# Fitting a minibinder to dihydroneopterin aldolase

A proline sits in a loop of 7,8-dihydroneopterin aldolase from Chloroflexota, its nonpolar ring beside a strand and near a helix rich in polar side chains. This surface is our target site, and our binder is a 67-residue miniprotein with two helices.

Target sequence: MDKIIISDLQTTGIIGVKHPERDKPQILFINLTLFLDLRKAGVSDSIADTVNYATIARTVSEQVSNTQYHTVEALAEHLSKYLLTSFPLEAVRIRVEKPKKVSNTARVGVEIFRRKSAR

Starting binder: STPEEDSGLSPAQRRQKRRNEPIEDRLLRVVMYLHRKLSEARKRGDQRMQDIVWDMIERTNAAINAL

Backbone model:
């Protein structure tokens, strides 16, 4: 199935259960794979400008900054529901990662896959 | 503040603590604020403000990345 890829989207949000995480914004890295039929949307030469991975990147960034989930799992789930209801997508794969500045691991996070609900 | 006021910080103490934060953390708070303004502009259909605020977000992210 055809897909749009948005890689390494840098966003800012609050994630965590306790202080200081609850009060401190952090950088979150989002990787999106958006599954849809690009032939159906490819009527124009400017598919990137119309459906609009730029619009998706902006609105995902807004969702991350305007929510305060306790876990990256919950944020990823919210983003999947938001994307599937807001855009004509058949499925999404979403990776949400946060920096792990106190260890040798650059980032930690989750990756989920969700399909549009069956009729 | 006294021990009896509470186990947390007063509004004035929180403002002072934020003034002493690293510049990166302060810039991240600016990005959060700008995203709220972007959402408000989008809800009212103000395209000019959306473009202005998005440019401010991009510039602020560039400043964070330059640290």
């Amino acid at each position: 199935m055809d897909k749009i890829i948005i890689s390494d989207l840098q966003t800012t949000g609050i994630i965590g259960v306790k202080h200081p995480e609850r009060d401190k914004p952090q950088i979150l890295f989002i990787n999106l794979t958006l599954f849809l039929d690009l032939r159906k949307a490819g009527v124009s030469d400017s598919i990137a400008d119309t459906v609009n991975y730029a619009t998706i990147a902006r609105t995902v960034s807004e969702q991350v900054s305007n929510t305060q989930y306790h876990t990256v799992e919950a944020l990823a789930e919210h983003l999947s529901k938001y994307l599937l209801t807001s855009f004509p997508l058949e499925a999404v794969r979403i990776r949400v990662e946060k920096p792990k500045k106190v260890s040798n691991t650059a980032r930690v996070g989750v990756e989920i896959f969700r399909r549009k609900s069956a009729r | 503040s006294t021990p009896e006021e509470d186990s947390g910080l007063s509004p004035a103490q929180r403002r002072q603590k934020r003034r002493n934060e690293p510049i990166e953390d302060r810039l991240l708070r600016v990005v959060m604020y700008l995203h709220r303004k972007l959402s408000e502009a989008r809800k009212r259909g103000d395209q000019r403000m959306q473009d202005i605020v998005w440019d401010m977000i991009e510039r602020t992210n560039a400043a964070i990345n330059a640290l």

At the start, binder helix 1 runs from target P25 across T12 to E62, while helix 2 reaches target R58 and Q10. All structures and binding effects here come from a structure prediction model, so take them as plausible estimates rather than measurements. Each variant is made from the working design, the best so far, and compared with it.

## N65F

What happens if phenylalanine replaces an asparagine near the end of binder helix 2?

Prediction: N65F is less likely to bind, by the model. The asparagine hydrogen bonds to target Q10, which a phenyl ring cannot do. The variant has no reliable pose, so blaming that bond is an inference.

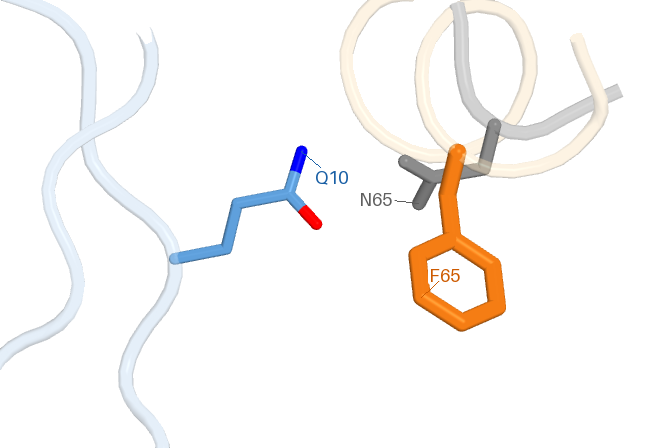
N65F beside target Q10, with the old side chain gray, the new one orange and target residues blue. Only one of the repeated predictions is pictured each time, with dashes for its possible hydrogen bonds; the text counts only contacts that most of the models share.

## L38I

Does moving a side-chain branch in helix 1 matter?

Prediction: L38I makes binding more likely and is carried forward. Both isomers rest against target E62. Elsewhere, binder S39 gains a hydrogen bond to target N66 and binder W54 reaches E62, while binder D51 loses its salt bridge to target R58. The local contact alone does not explain the gain.

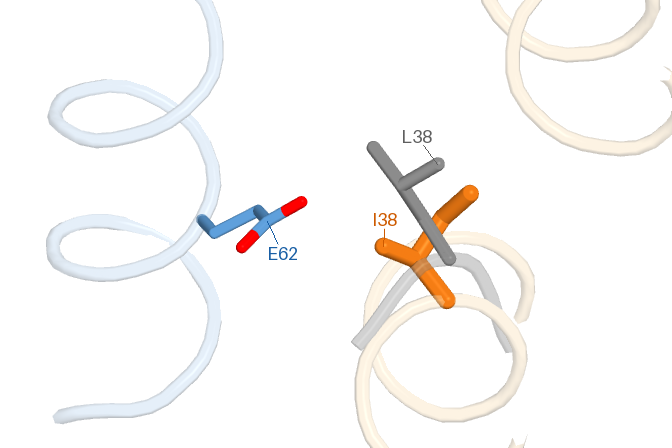
L38I next to target E62.

## D25L/R29Y

What if two charged binder residues facing the proline loop become leucine and tyrosine?

Prediction: the model finds D25L/R29Y more likely to bind, and it becomes the working design. Leucine gives up a salt bridge to target K24 but lies against both K24 and P25. Tyrosine, like the arginine, touches target P25 and hydrogen bonds to the backbone of D23. Extra nonpolar cover may help, though neither change is isolated.

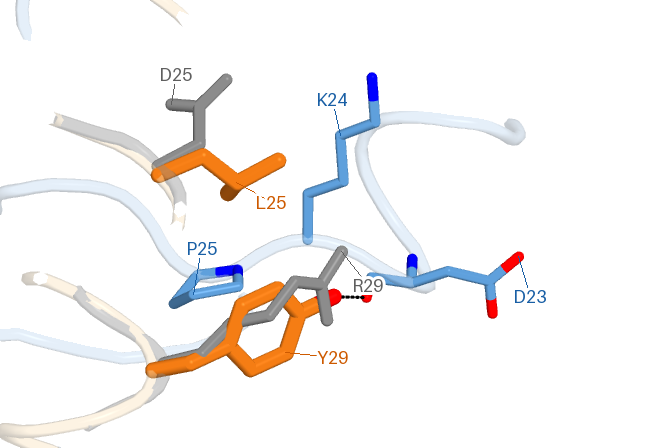
D25L and R29Y with target D23, K24 and P25.

## W54E/N65L

How does helix 2 fare with glutamate for its tryptophan and leucine for its last asparagine?

Prediction: W54E/N65L is far less likely to bind. Binder W54 normally leans on target R58 and S61, and binder N65 bonds to target Q10. With both ring and amide gone, the model cannot place the binder with confidence, and either change could be responsible.

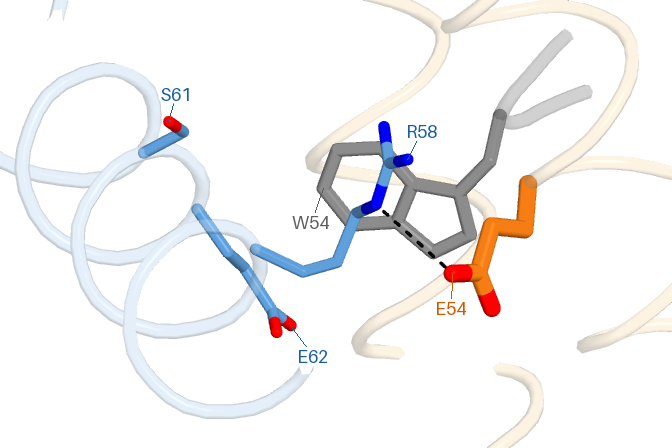
W54E with target R58, S61 and E62.

## L25E

Suppose binder position 25 takes a negative charge again: what follows?

Prediction: L25E is about as likely to bind, so leucine stays. Glutamate trades packing against target K24 and P25 for a salt bridge to K24. The two interactions seem to be of similar value here.

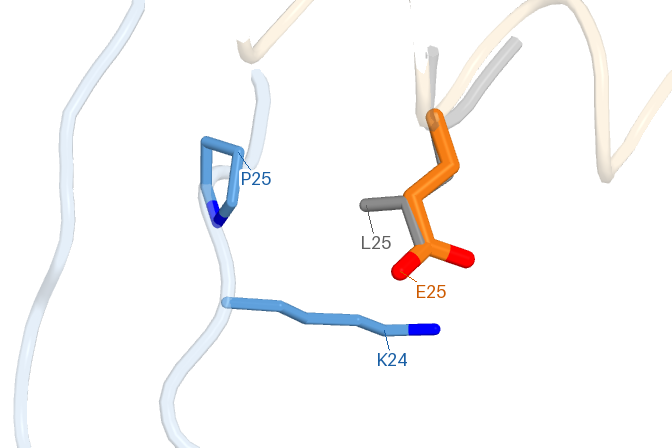
L25E beside target K24 and P25.

## Y29H/M32I/R42E

What do histidine, isoleucine and glutamate do along helix 1?

Prediction: binding becomes less likely with Y29H/M32I/R42E. Histidine loses the bond to target D23, and the shorter isoleucine misses target G13 and I14, which methionine reaches. At binder position 42, a salt bridge to target E62 gives way to neighboring negative charges. Each is a plausible cost, but they cannot be separated.

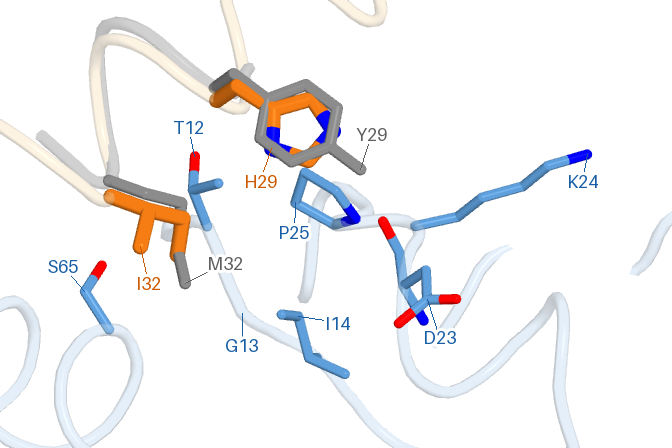
Y29H and M32I with target T12, G13, I14, D23, P25 and S65.

## Y29S

What if binder Y29 alone shrinks to serine?

Prediction: Y29S leaves the likelihood of binding essentially unchanged, and tyrosine stays. Serine only grazes target P25 and loses the bond to D23, while binder H35 and R36 gain hydrogen bonds involving backbone atoms with target N66. Either the tyrosine's contacts add little, or the new ones compensate.

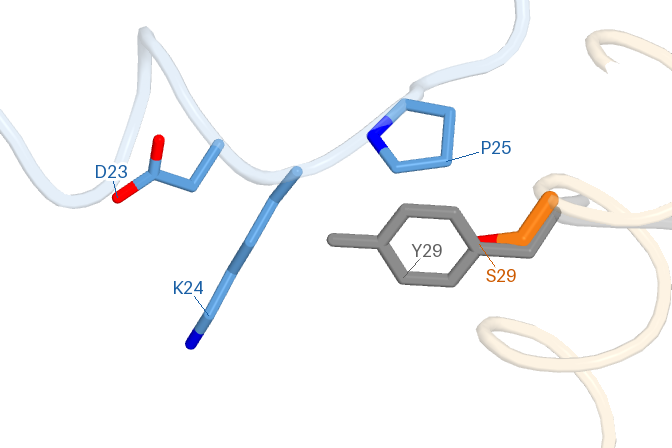
Y29S with target D23, K24 and P25.

## S7N

Does asparagine in the binder's opening loop make a difference?

Prediction: S7N is neither more nor less likely to bind and is not kept. Neither serine nor asparagine holds a steady contact with the target.

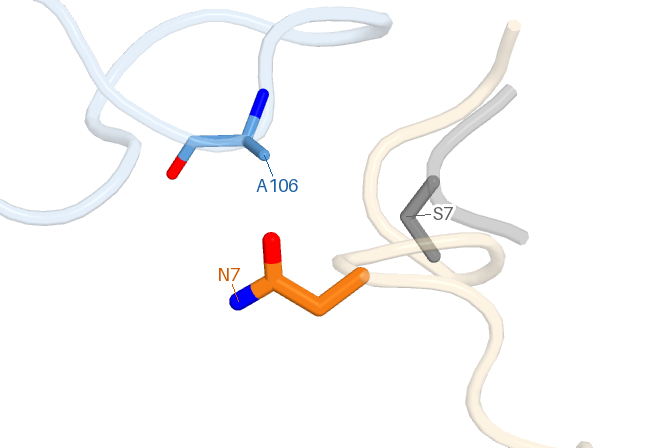
S7N near target A106, with the old binder laid onto the new pose.

## N65Q

What comes of lengthening binder N65 by one carbon?

Prediction: by the model, N65Q is about equally likely to bind, so asparagine remains. Glutamine keeps the hydrogen bond to target Q10 and adds packing there, although binder H35 loses its bonds to target S61 and S65. Compared with phenylalanine, an amide of either length appears to suit this spot.

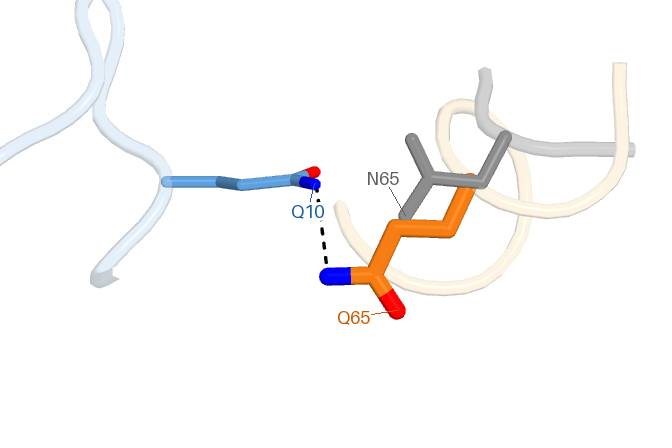
N65Q beside target Q10.

## L25I/W54D

How about isoleucine at the proline loop, together with aspartate opposite target R58?

Prediction: L25I/W54D is much less likely to bind. The pose shifts, and isoleucine touches target P25 but no longer K24. Aspartate forms a salt bridge with target R58 but lacks the tryptophan's contact with S61. A charge pair may be a poor substitute for a broad ring, though the second change clouds that reading.

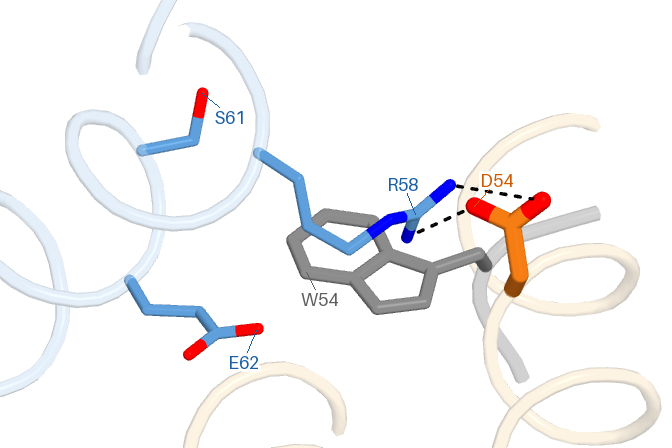
W54D with target R58, S61 and E62.

## I38K

What does a lysine do next to target E62?

Prediction: I38K lowers the chance of binding. Isoleucine only brushes E62 in the working design, whereas lysine packs against it and forms a salt bridge. But its charge also approaches target R58, and binder H35 and S39 lose hydrogen bonds to the target helix. Those costs probably outweigh the new pair.

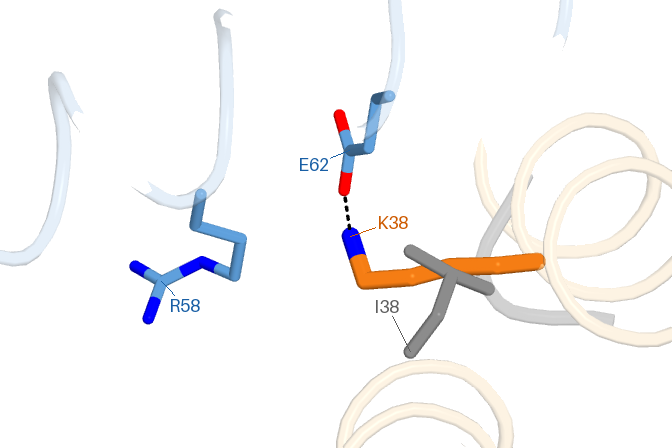
I38K with target R58 and E62.

## G8S

What if the glycine in the binder's loop gains a side chain?

Prediction: the model sees G8S as about equally likely to bind, and glycine stays. Neither residue settles against the target, which fits the result.

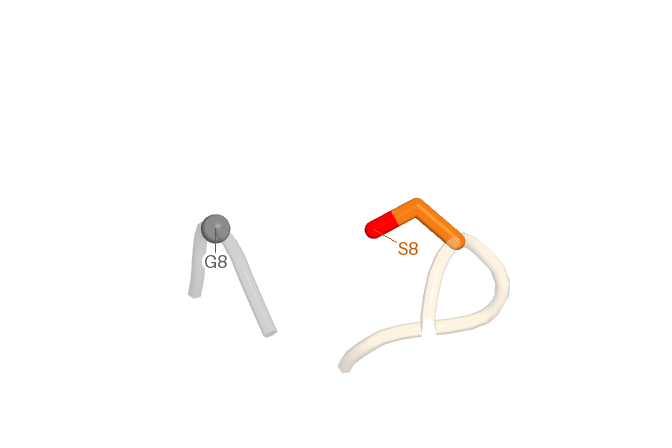
G8S, with the old binder laid onto the new pose and no target residue near enough to draw.

## L28N

Can a polar residue of similar size stand in for binder L28?

Prediction: L28N is far less likely to bind. From helix 1, leucine nestles against target T12, P25 and I27. Asparagine keeps the first two and adds a hydrogen bond to the P25 backbone, yet loses I27. This patch seems to need nonpolar packing, perhaps because stripping water from an amide costs more than the bond repays.

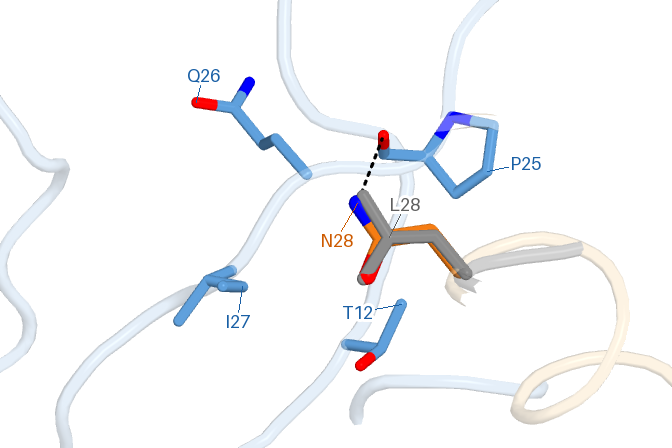
L28N among target T12, P25, Q26 and I27.

## D6P

How does the binder respond to a stiffening proline in its loop?

Prediction: with D6P, binding is about as likely as before, and the change is dropped. Neither aspartate nor proline makes lasting contact with the target.

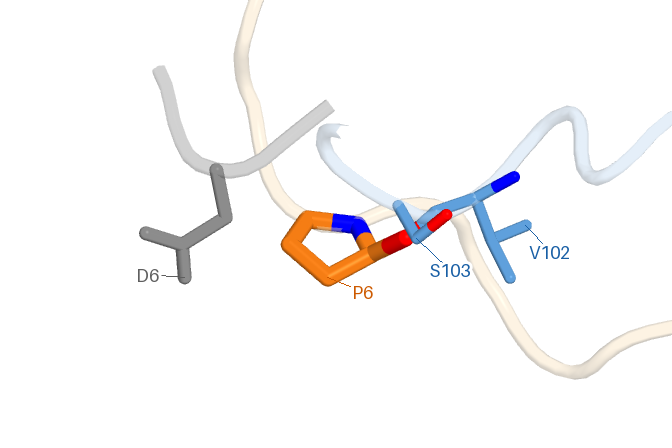
D6P near target V102 and S103.

## M32H/N65Y

What happens when each binder helix receives an aromatic ring?

Prediction: M32H/N65Y makes binding far less likely, and no dependable pose emerges. Flexible methionine normally spans target T12, G13, I14, P25 and S65, a surface that rigid, polar histidine may fit badly. Tyrosine also removes the amide facing target Q10, so the cause stays open.

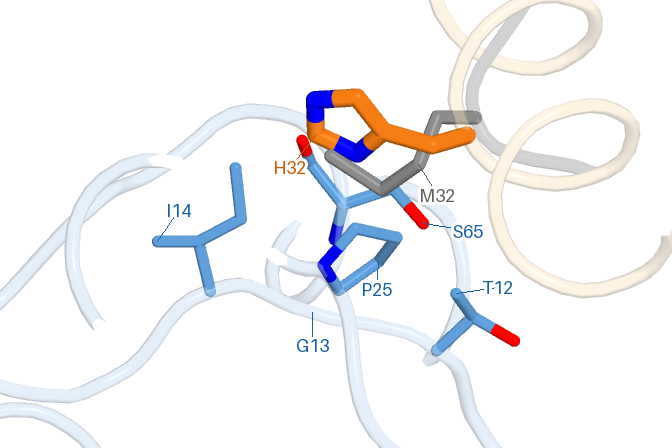
M32H with target T12, G13, I14, P25 and S65.

## H35R

With target E62 nearby, what does arginine do at binder position 35?

Prediction: H35R is much less likely to bind, by the model. Histidine lies against target S61, E62 and S65 and hydrogen bonds to both serines. Arginine yields no trustworthy pose, possibly because it is too long for this close approach between helices.

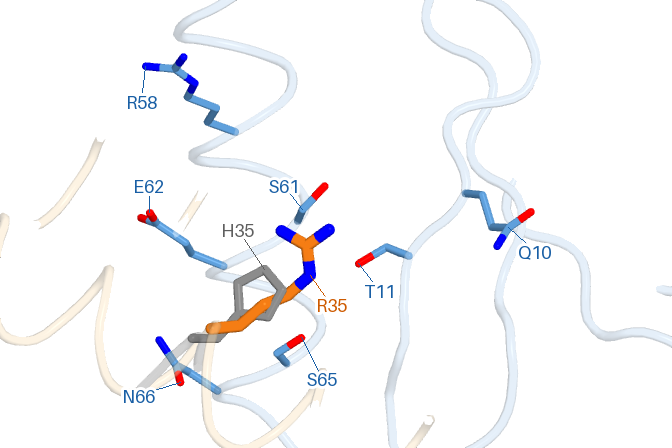
H35R with target Q10, R58, S61, E62, S65 and N66.

## S7I/H35N/I38L

What about isoleucine in the loop, asparagine at binder position 35 and leucine back at 38?

Prediction: S7I/H35N/I38L is far more likely to bind and becomes the working design. Isoleucine reaches target S103, where serine had no steady contact. Asparagine keeps histidine's bonds to target S61 and S65 and adds one to the backbone of E62. Leucine meets E62 more fully than isoleucine did.

Elsewhere, binder D51 regains its salt bridge to target R58, and binder N61 touches target Q10. A compact amide plausibly fits the polar helix well, but no single change can take the credit.

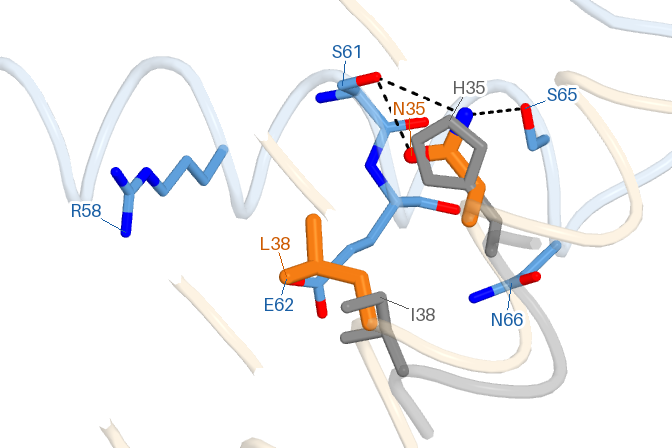
H35N and I38L with target R58, S61, E62, S65 and N66.

## I7A/P22A

What do alanines do in the binder's loop and early in helix 1?

Prediction: I7A/P22A is about as likely to bind and is not adopted. Binder position 7 loses its contact with target S103, and position 22 has no steady partner either way. The loop contact therefore looks dispensable.

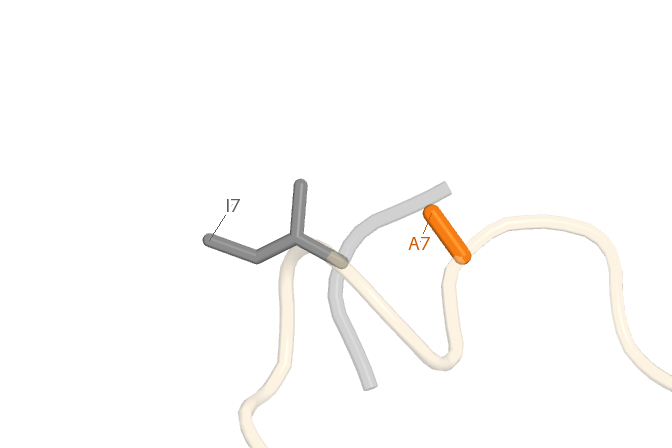
I7A, with the old binder laid onto the new pose and no target residue near enough to draw.

## N35H/R42H/D51Y

How do two histidines and a tyrosine fare opposite the target helix?

Prediction: the model makes N35H/R42H/D51Y far less likely to bind. Binder H35 keeps the serine bonds but loses the one to the backbone of target E62. Binder H42 offers E62 a hydrogen bond in place of a salt bridge, and Y51 gives up the pairing with target R58. All three losses may contribute.

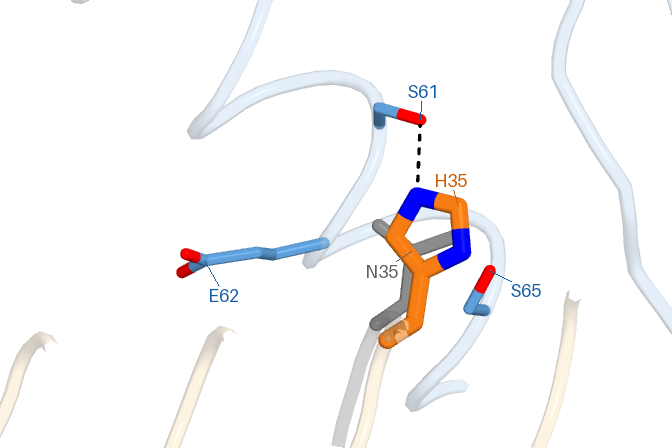
N35H with target S61, E62 and S65.

## What this target wants from a binder

The best design overall is the S7I/H35N/I38L variant. Since position 38 returns to leucine, it differs from the start by S7I/D25L/R29Y/H35N, and it is predicted to be far more likely to bind.

Final binder: STPEEDIGLSPAQRRQKRRNEPIELRLLYVVMYLNRKLSEARKRGDQRMQDIVWDMIERTNAAINAL

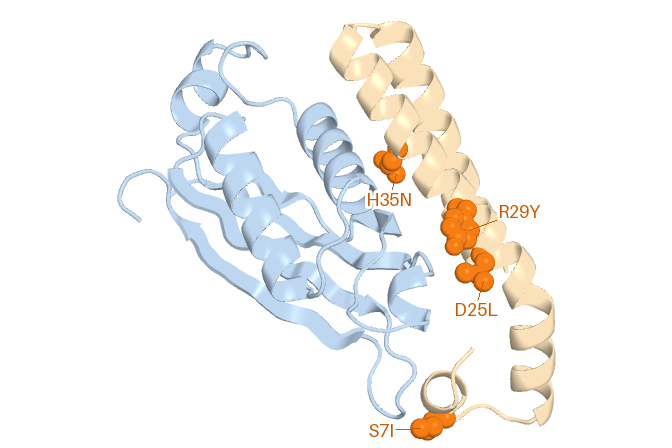
The final complex, with the target pale blue, the binder pale orange and side chains that differ from the start as orange spheres.

Over target T12 and P25, the predictions favor nonpolar side chains at binder L28, V31 and M32. The evidence is clearest for L28, since M32 changes only alongside other residues and V31 is untested. Binder positions 25 and 29 are more tolerant, as is the opening loop.

Along the target helix, they favor a compact hydrogen-bonding residue at binder position 35, with asparagine in the best design, and an aliphatic one at 38. That design also pairs binder R42 with target E62 and binder D51 with target R58, and lays binder W54 against R58, though support for these three comes from combined changes. Opposite target Q10, binder position 65 does best with an amide.

The predictions argue against asparagine at binder position 28, arginine at 35, lysine at 38 and an aromatic ring at 65, and less certainly against acids at 42 or 54. A new hydrogen bond or salt bridge can accompany a poorer prediction, so weigh it against the packing it replaces and the charges around it.